A tyrosine on a loop, beside a stretch of largely hydrophobic helical surface, is the landmark of this site. The target is an anti-sigma factor antagonist from Bdellovibrionales, and the binder is a nanobody. Every structure and binding outcome here comes from computational prediction, not measurement.

Target sequence: MTKNIGIKIEDNGKAKVVSIEGLLDAPMASAVHERLYDVLEGDTSTLIFNLENLEYISSAGLRVLLYSAQKMQAKKGKTALCKLPKNVQRVLDISGLNTVFTIYPDVSEAIAAMA

Starting nanobody: EVQLVESGGGLVQPGGSLRLSCTTSTSLSGIFVTGWYRQAPGKQRELVASIFDLGITLYADSMKGRFTISRDNARNTVFLEMNNLTTEDTAVYYCNAVEEEDPSEYEAYWGQGTQVTVSS

This is the structural model for those sequences.
Amino acid sequence: MTKNIGIKIEDNGKAKVVSIEGLLDAPMASAVHERLYDVLEGDTSTLIFNLENLEYISSAGLRVLLYSAQKMQAKKGKTALCKLPKNVQRVLDISGLNTVFTIYPDVSEAIAAMA
Amino acid sequence: EVQLVESGGGLVQPGGSLRLSCTTSTSLSGIFVTGWYRQAPGKQRELVASIFDLGITLYADSMKGRFTISRDNARNTVFLEMNNLTTEDTAVYYCNAVEEEDPSEYEAYWGQGTQVTVSS
């Protein structure tokens, strides 16, 4: 079973970098949520989503990103998005979600700024 | 296509309250997110609050605690309760709605706005 293909979680000091690739549809959103459970319930203070290889995002995917940001905010942490494809950036802009996330050109800049 | 009609604006004294309403032409259950934005003269339009189809709400930091967004799916209406208003809240308030089109295409719709004026 290739259940978690397209999701990679890496430690980078006090940050977790979550890379998501392909289609962030309802099944993938479920998989991301499942993989993030311990991160969101644990002591991680900074969560970075690397969306470089994301092809598109459904409303289910947006809800998982939003849920993650809310959980991080509740524990005084931060959430960032990196390498947004144009179509994802547009959705964030028209939905107002661009005010929830700090957006960086790449992971290196996010880590430097959020350190 | 979603048509949005705002109402409930007007003149209010500082410290006062207003309730804005936004009625949609389609069922709210088909709308991913609805929200309120405002634009004061000479300023850019800014988010006030958003409410998503599962009831998750977002507020701009400056509005948190004073403003409450809610929705009534039976009446296809989104509300913004505004309390403890100050002159800095004077603006045209716009309702918007964003629908997910198939596949992963999104469209935003806007109302014509309702004026809120906070003045002694």
């Amino acid at each position: 079973m290739t259940k978690n293909i397209g999701i990679k979680i890496e430690d980078n000091g006090k940050a977790k970098v979550v890379s998501i690739e392909g289609l962030l549809d309802a099944p993938m959103a479920s998989a991301v949520h499942e993989r993030l459970y311990d991160v969101l319930e644990g002591d991680t203070s900074t969560l970075i989503f690397n969306l470089e290889n994301l092809e598109y995002i459904s409303s289910a995917g947006l809800r998982v990103l939003l849920y993650s940001a809310q959980k991080m905010q509740a524990k005084k942490g931060k959430t960032a998005l990196c390498k947004l494809p144009k179509n994802v950036q547009r959705v964030l802009d028209i939905s107002g979600l661009n005010t929830v996330f700090t957006i960086y050109p790449d992971v290196s800049e996010a880590i430097a700024a959020m350190a | 296509e979603v048509q949005l009609v705002e109402s409930g604006g007007g003149l209010v004294q500082p410290g006062g309250s207003l309730r804005l309403s936004c009625t949609t032409s389609t069922s709210l259950s088909g709308i991913f997110v609805t929200g309120w934005y405002r634009q004061a003269p000479g300023k850019q339009r800014e988010l006030v609050a958003s409410i998503f189809d599962l009831g998750i709400t977002l507020y701009a930091d400056s509005m948190k605690g004073r403003f409450t967004i809610s929705r009534d799916n039976a009446r296809n209406t989104v509300f913004l309760e505004m309390n403890n208003l100050t002159t800095e809240d004077t603006a045209v308030y716009y309702c918007n709605a964003v629908e997910e089109e198939d596949p992963s295409e999104y469209e935003a719709y806007w109302g014509q706005g309702t004026q809120v004026t906070v003045s002694s």

Numbering runs sequentially along each chain, not by an antibody scheme. At the start, the nanobody's CDR3 meets that tyrosine, target Tyr56, along with Ile57, Ser59 and the helix carrying Val91 and Ile94. CDR1 rests on target Ser59, Leu62 and Ser95, while CDR2 covers Arg63, Leu66, Leu97 and Val100. Each variant is made from, and compared with, the best design so far, called the working design. Substitutions are always in the binder.

## Variant 1: positions 103 and 108

In p.Pro103Glu/p.Ala108Glu, two CDR3 residues become acidic: a proline with no steady target contact and an alanine lying against target Ile94. Predicted affinity increases, and both substitutions are kept. Glu103 grazes target Tyr56 and Glu108 stays on Ile94, while binder Tyr37 and Ser104 lose hydrogen bonds to the target backbone. These contacts do not explain the gain, and neither substitution can be credited alone.

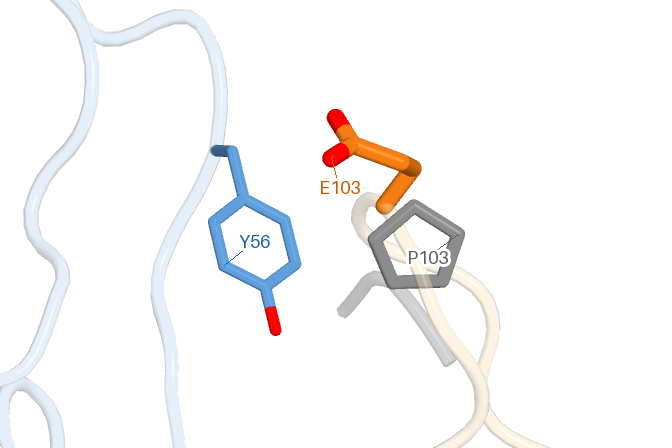
The p.Pro103Glu substitution near target Tyr56, with the old side chain gray, the new one orange and the target blue. Each close-up shows one of several predicted models, with close polar atoms joined by dashes; some don't hold up in repeat predictions, and the text doesn't count them.

## Variant 2: position 33

The p.Val33Ser substitution replaces a CDR1 valine packed against target Ser95. The variant ranks worse and is dropped. Serine hardly reaches Ser95, suggesting that the lost bulk outweighs new packing by binder Phe32 and Asp53.

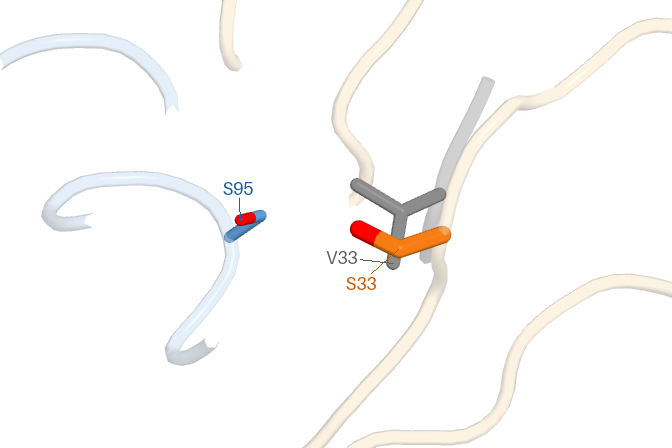
The p.Val33Ser substitution beside target Ser95.

## Variant 3: position 53

Binder Asp53 in CDR2 forms a salt bridge with target Arg63, and p.Asp53Tyr puts a neutral ring in its place. Computed binding goes down sharply, so aspartate stays. No reliable binding pose emerges; either the lost charge or the added bulk could be responsible.

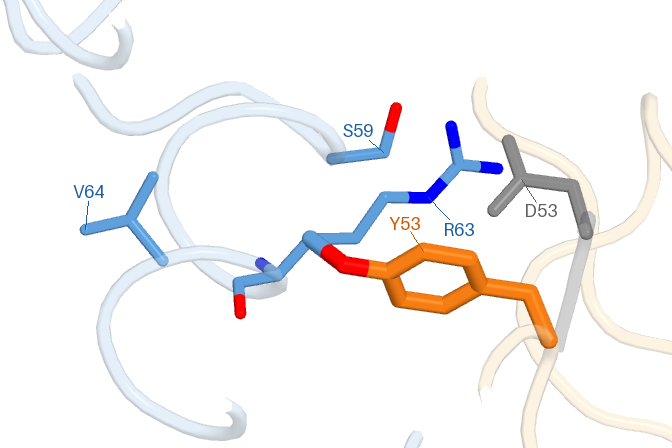
The p.Asp53Tyr substitution with target Ser59, Arg63 and Val64.

## Variant 4: positions 50 and 52

With p.Ser50Lys/p.Phe52Arg, CDR2 gains two positive charges where serine brushes target Ser95 and phenylalanine rests on Leu97. The pair is predicted to destabilize the complex greatly and is discarded. The binder cannot be placed with confidence. Swapping a ring for a charge beside leucine is plausibly costly, though the two effects are not separated.

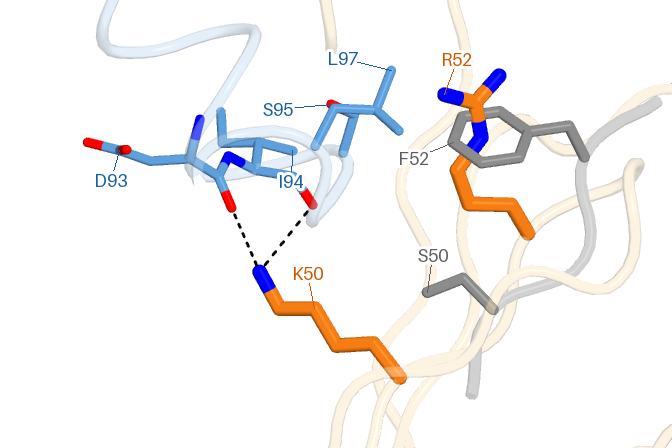
The p.Ser50Lys/p.Phe52Arg pair with target Asp93, Ile94, Ser95 and Leu97.

## Variant 5: positions 103 and 106

Next comes p.Glu103Phe/p.Tyr106Leu in CDR3. Glu103 only skims target Tyr56, whereas Tyr106 hydrogen-bonds to the backbone of target Ile57 and Ser59, contacts Val91, and bonds to Arg90 through its own backbone. The variant ranks far worse and is set aside. There is no trustworthy pose to inspect, but losing the well-connected tyrosine seems the likelier cause.

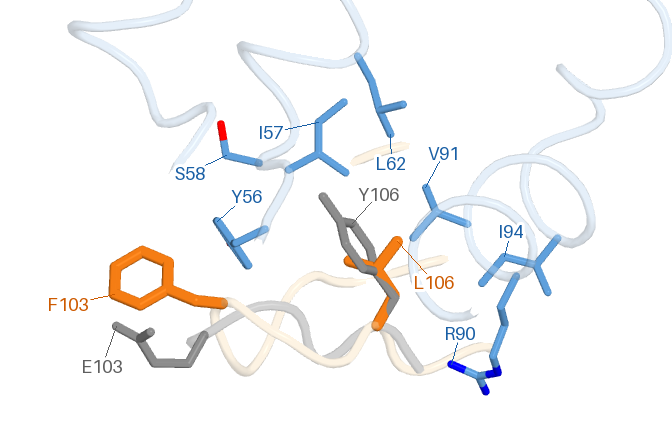
The p.Glu103Phe/p.Tyr106Leu pair with target residues including Tyr56, Ile57, Arg90 and Val91.

## Variant 6: positions 52 and 58

In p.Phe52Leu/p.Leu58Met, the CDR2 residues touching target Leu97 and Val100, respectively, change shape but remain hydrophobic. Predicted affinity decreases, and the working design stands. Both new side chains settle on Leu97. Some contacts form elsewhere, but binder Asp53 loses its salt bridge, and Glu100 and Tyr106 lose hydrogen bonds to target Ser59. Altered packing may therefore disturb polar contacts across the interface.

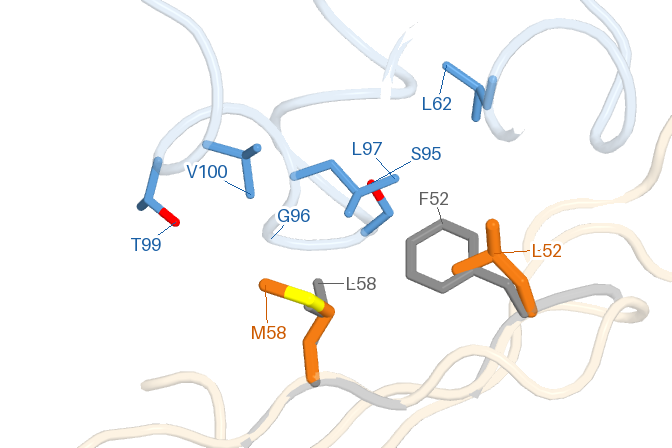
The p.Phe52Leu/p.Leu58Met pair near target Leu97 and Val100, with the old binder laid onto the new pose.

## Variant 7: positions 50 and 104

The pair p.Ser50Arg/p.Ser104Gln lengthens two serines, one just reaching target Ser95 and the other lying against Tyr56. The ranking is about the same, and neither is adopted. Arg50 packs against target Ser95, and Gln104 bonds to Tyr56 through its backbone. Since position 50 can hold a long cation here, suspicion for variant 4 shifts toward position 52.

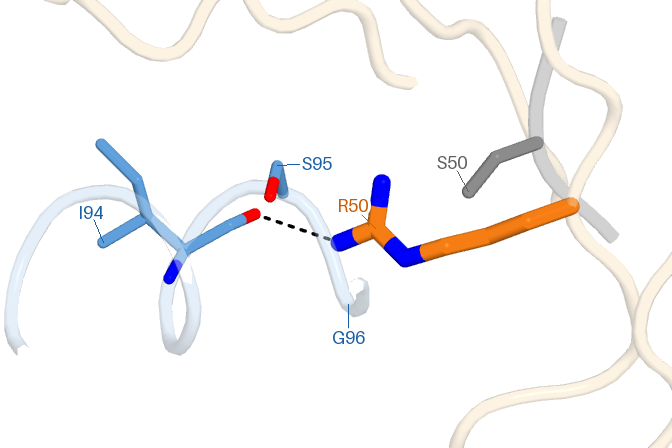
The p.Ser50Arg substitution with target Ile94, Ser95 and Gly96.

## Variant 8: positions 32 and 100

In p.Phe32Tyr/p.Glu100Gln, a hydroxyl joins the CDR1 ring that covers target Ser59 and Leu62, and an amide replaces the CDR3 carboxylate that hydrogen-bonds to Tyr56 and Ser59. Together they are predicted to be very harmful and are not kept. The pose becomes uncertain. Both old residues converge on target Ser59, so that spot may demand a precise fit, although either substitution could be to blame.

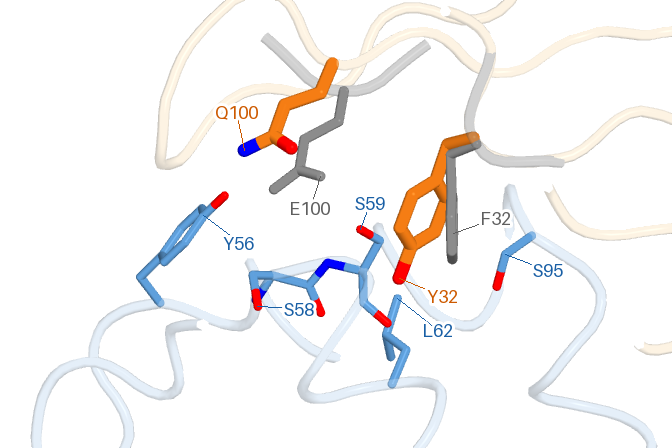
The p.Phe32Tyr/p.Glu100Gln variant laid onto the earlier design's pose, near target Tyr56, Ser59 and Leu62.

## Variant 9: methionine at 101

The p.Glu101Met substitution removes a CDR3 charge that has no stable partner on the target. Computed binding is essentially unchanged, as is the working design. Methionine finds no partner either, which may be why it matters little.

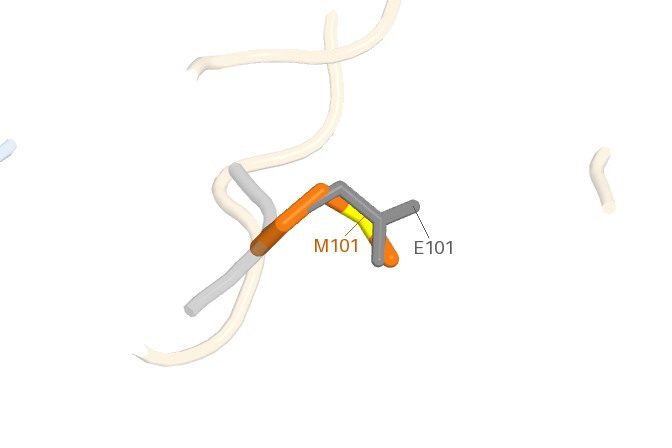
The p.Glu101Met substitution, with no target residue close enough to draw.

## Variant 10: valine at 101

With p.Glu101Val, the same unengaged glutamate becomes a short, branched residue. This ranks better and becomes the working design. Valine makes no steady target contact, but the backbone of binder Ser104 gains a hydrogen bond to target Tyr56. Methionine also removes the charge without benefit, so valine's branching may help by shaping the loop.

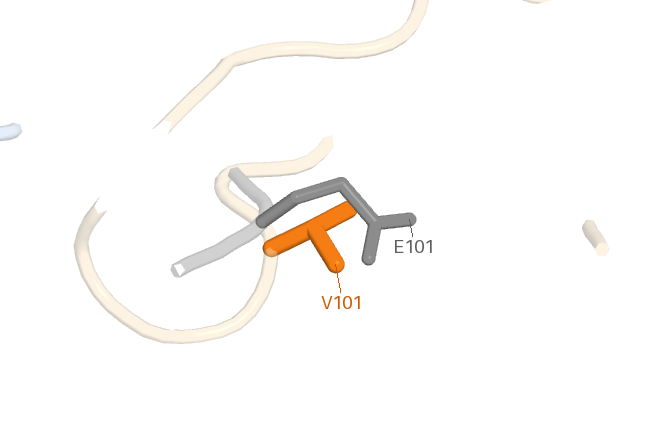
The p.Glu101Val substitution, with no target residue within drawing range.

## Variant 11: positions 56 and 105

Two tryptophans enter with p.Ile56Trp/p.Glu105Trp. Binder Ile56 in CDR2 sits on target Leu66, while binder Glu105 lightly touches target Tyr56. The pair is predicted to stabilize the complex and is carried forward. Each tryptophan keeps its predecessor's contact. Binder Leu58 now meets target Gly96 and Glu103 meets target Asp25, though Tyr106 loses a bond to the target's Ser58 backbone. A broader ring over Leu66 could explain the gain, but it is not tested alone.

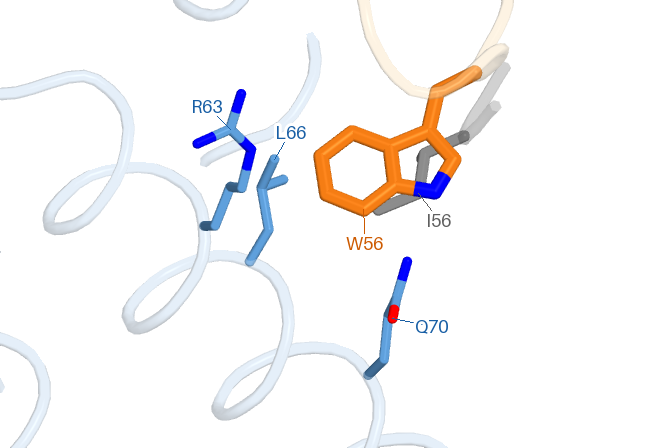
The p.Ile56Trp substitution with target Arg63, Leu66 and Gln70.

## Variant 12: position 52

Here p.Phe52Leu appears alone, replacing the ring against target Leu97. Computed binding goes down, and phenylalanine is retained. Leucine still touches Leu97, now joined by binder Leu58. The contact survives, so the difference probably lies in how fully the larger, flat ring covers this patch.

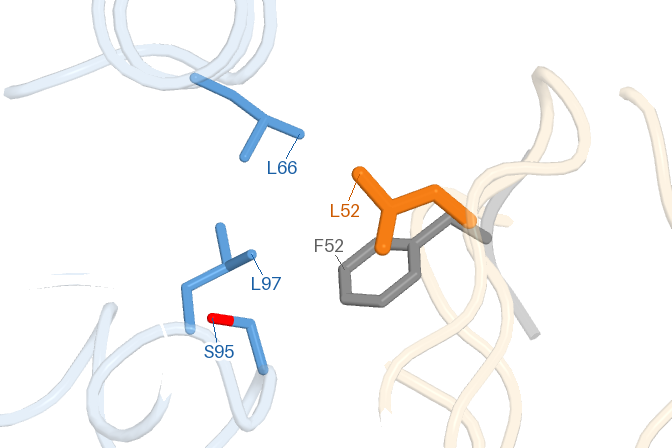
The p.Phe52Leu substitution with target Leu66, Ser95 and Leu97.

## Variant 13: positions 96 and 106

In p.Asn96Ser/p.Tyr106Phe, an asparagine grazing target Ile94 shrinks, and the tyrosine bonded to the backbone of target Ile57 and Ser59 loses its hydroxyl. The pair is predicted to be harmful and is dropped. Ser96 has no steady contact. Phe106 still packs against target Tyr56, Ser58 and Val91 but lacks those hydrogen bonds, and binder Glu103 lets go of target Asp25, Ala26 and Ser58. The missing hydroxyl is the likelier cause, though it is not isolated.

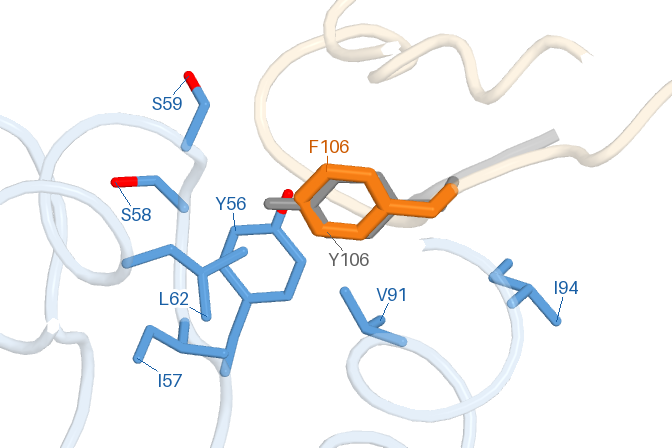
The p.Tyr106Phe substitution with target Tyr56 through Ser59 and Val91.

## Variant 14: aspartate at 54

Binder Leu54 in CDR2 leans on target Arg63, and p.Leu54Asp makes it acidic. Predicted affinity holds about level, so leucine remains. Asp54 forms a salt bridge with Arg63, which may only repay the lost packing and the cost of stripping water from the charges.

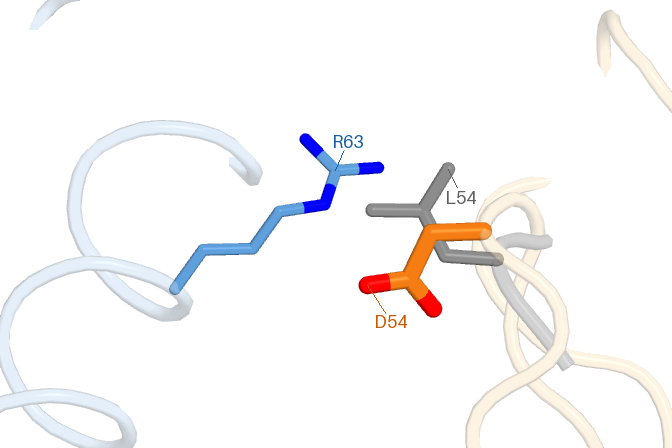
The p.Leu54Asp substitution beside target Arg63.

## Variant 15: positions 33 and 105

The pair p.Val33Gln/p.Trp105Phe alters the valine on target Ser95 and the tryptophan skimming Tyr56. It is predicted to be harmless but offers no advantage and is not kept. Both contacts persist. Framework residues Tyr37 and Leu47 gain contacts around target Gly96, while binder Glu103 loses Asp25 and Ser104 its bond to Tyr56. Glutamine preserves packing that serine does not, so reach may matter more than polarity at position 33.

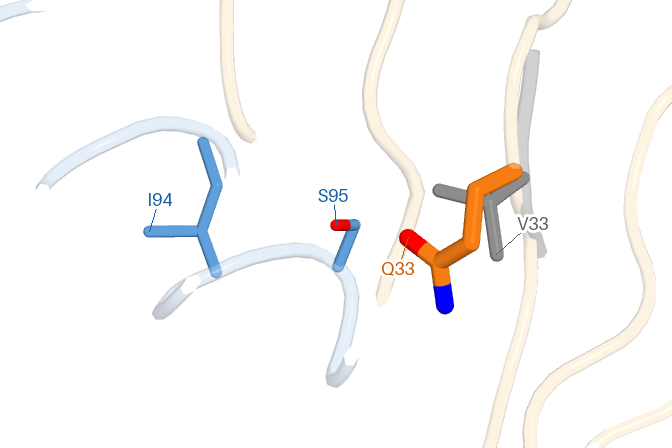
The p.Val33Gln substitution with target Ile94 and Ser95.

## Variant 16: position 106

On its own, p.Tyr106Leu replaces the side chain that lies against target Tyr56, Ser58 and Val91 and bonds to the Ile57 and Ser59 backbone. Predicted affinity decreases steeply, and tyrosine stays. Leucine retains only Val91, and binder Glu100 and Glu103 also lose hydrogen bonds. New contacts elsewhere evidently fail to compensate, suggesting that the tyrosine anchors CDR3.

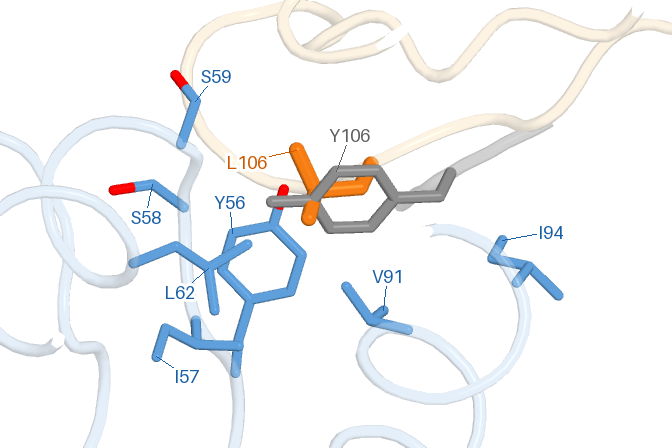
The p.Tyr106Leu substitution with target Tyr56 through Ser59 and Val91.

## Variant 17: position 104

The p.Ser104Ala substitution trims a residue whose backbone hydrogen-bonds to target Tyr56. The ranking scarcely moves, and the working design keeps serine. Alanine makes the same bond, presumably because it requires no side-chain hydroxyl.

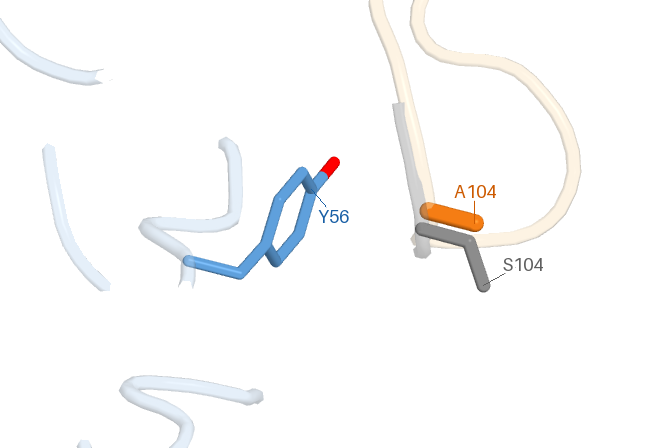
The p.Ser104Ala substitution beside target Tyr56.

## Variant 18: arginine at 54

With p.Leu54Arg, the leucine against target Arg63 gives way to a positive charge. Computed binding goes up, and the substitution is kept. Arg54 packs against Arg63 despite their like charges. Arginines can stack their flat guanidinium groups, which might contribute, but the contacts do not establish why this outranks aspartate.

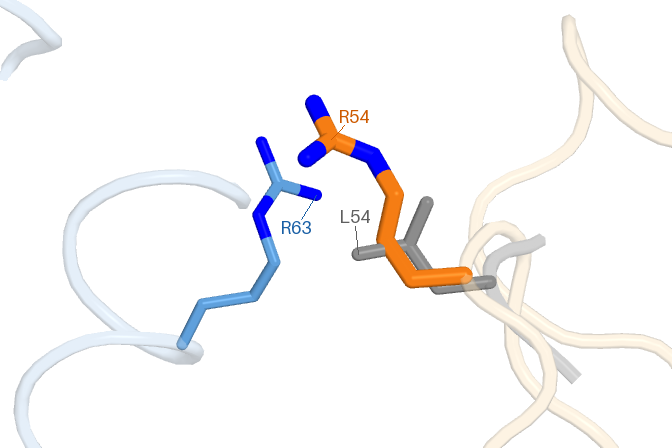
The p.Leu54Arg substitution beside target Arg63.

## Variant 19: positions 103 and 106

In p.Glu103Asp/p.Tyr106Arg, the glutamate touching target Asp25, Ala26 and Ser58 shortens, and arginine replaces the tyrosine spanning the target's Tyr56 loop, Arg90 and Val91. The variant ranks far worse and is discarded. Asp103 shifts to target Tyr56, Arg106 has no steady contact, and binder Trp105 moves onto the loop. Losing tyrosine probably dominates, as variant 16 suggests, though aspartate may contribute.

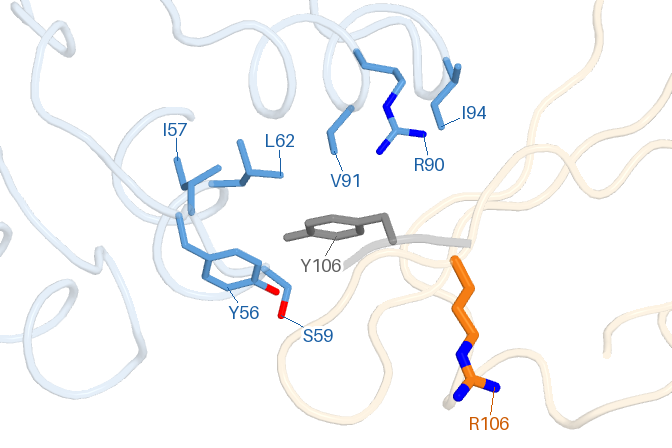
The p.Tyr106Arg substitution with target residues including Tyr56, Ile57, Ser59, Arg90 and Val91.

## What the target favors

The best design is variant 18, carrying p.Leu54Arg/p.Ile56Trp/p.Glu101Val/p.Pro103Glu/p.Glu105Trp/p.Ala108Glu. It ranks far better than the start, and its interface is predicted with confidence.

Final nanobody: EVQLVESGGGLVQPGGSLRLSCTTSTSLSGIFVTGWYRQAPGKQRELVASIFDRGWTLYADSMKGRFTISRDNARNTVFLEMNNLTTEDTAVYYCNAVEEVDESWYEEYWGQGTQVTVSS

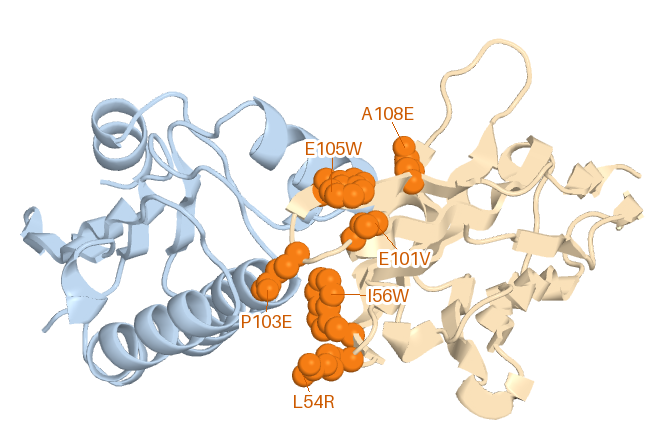
The whole final complex, with the target pale blue, the binder pale orange and side chains that differ from the start as orange spheres.

Around the target's Tyr56 loop, the predictions favor a tyrosine at binder position 106, offering both a ring for packing and a hydroxyl for the target backbone. They also favor keeping binder Phe32 and Glu100 together at target Ser59. Along the helices, they favor phenylalanine at 52 against target Leu97, aspartate at 53 paired with Arg63, and enough side chain at 33 to reach Ser95.

The predicted gains lie around this core: arginine at binder position 54, valine at 101, and two pairs whose members are not separated, glutamates at 103 and 108 and tryptophans at 56 and 105. In the final model, binder Trp56 covers target Leu66, Leu97 and Val100. Position 104 binds through its backbone and appears tolerant.

The predictions argue against replacing binder Tyr106, shrinking Phe52 or Val33, or trading Asp53 for a bulky neutral ring. They favor preserving that core and varying its edges, without assuming that an extra salt bridge will help.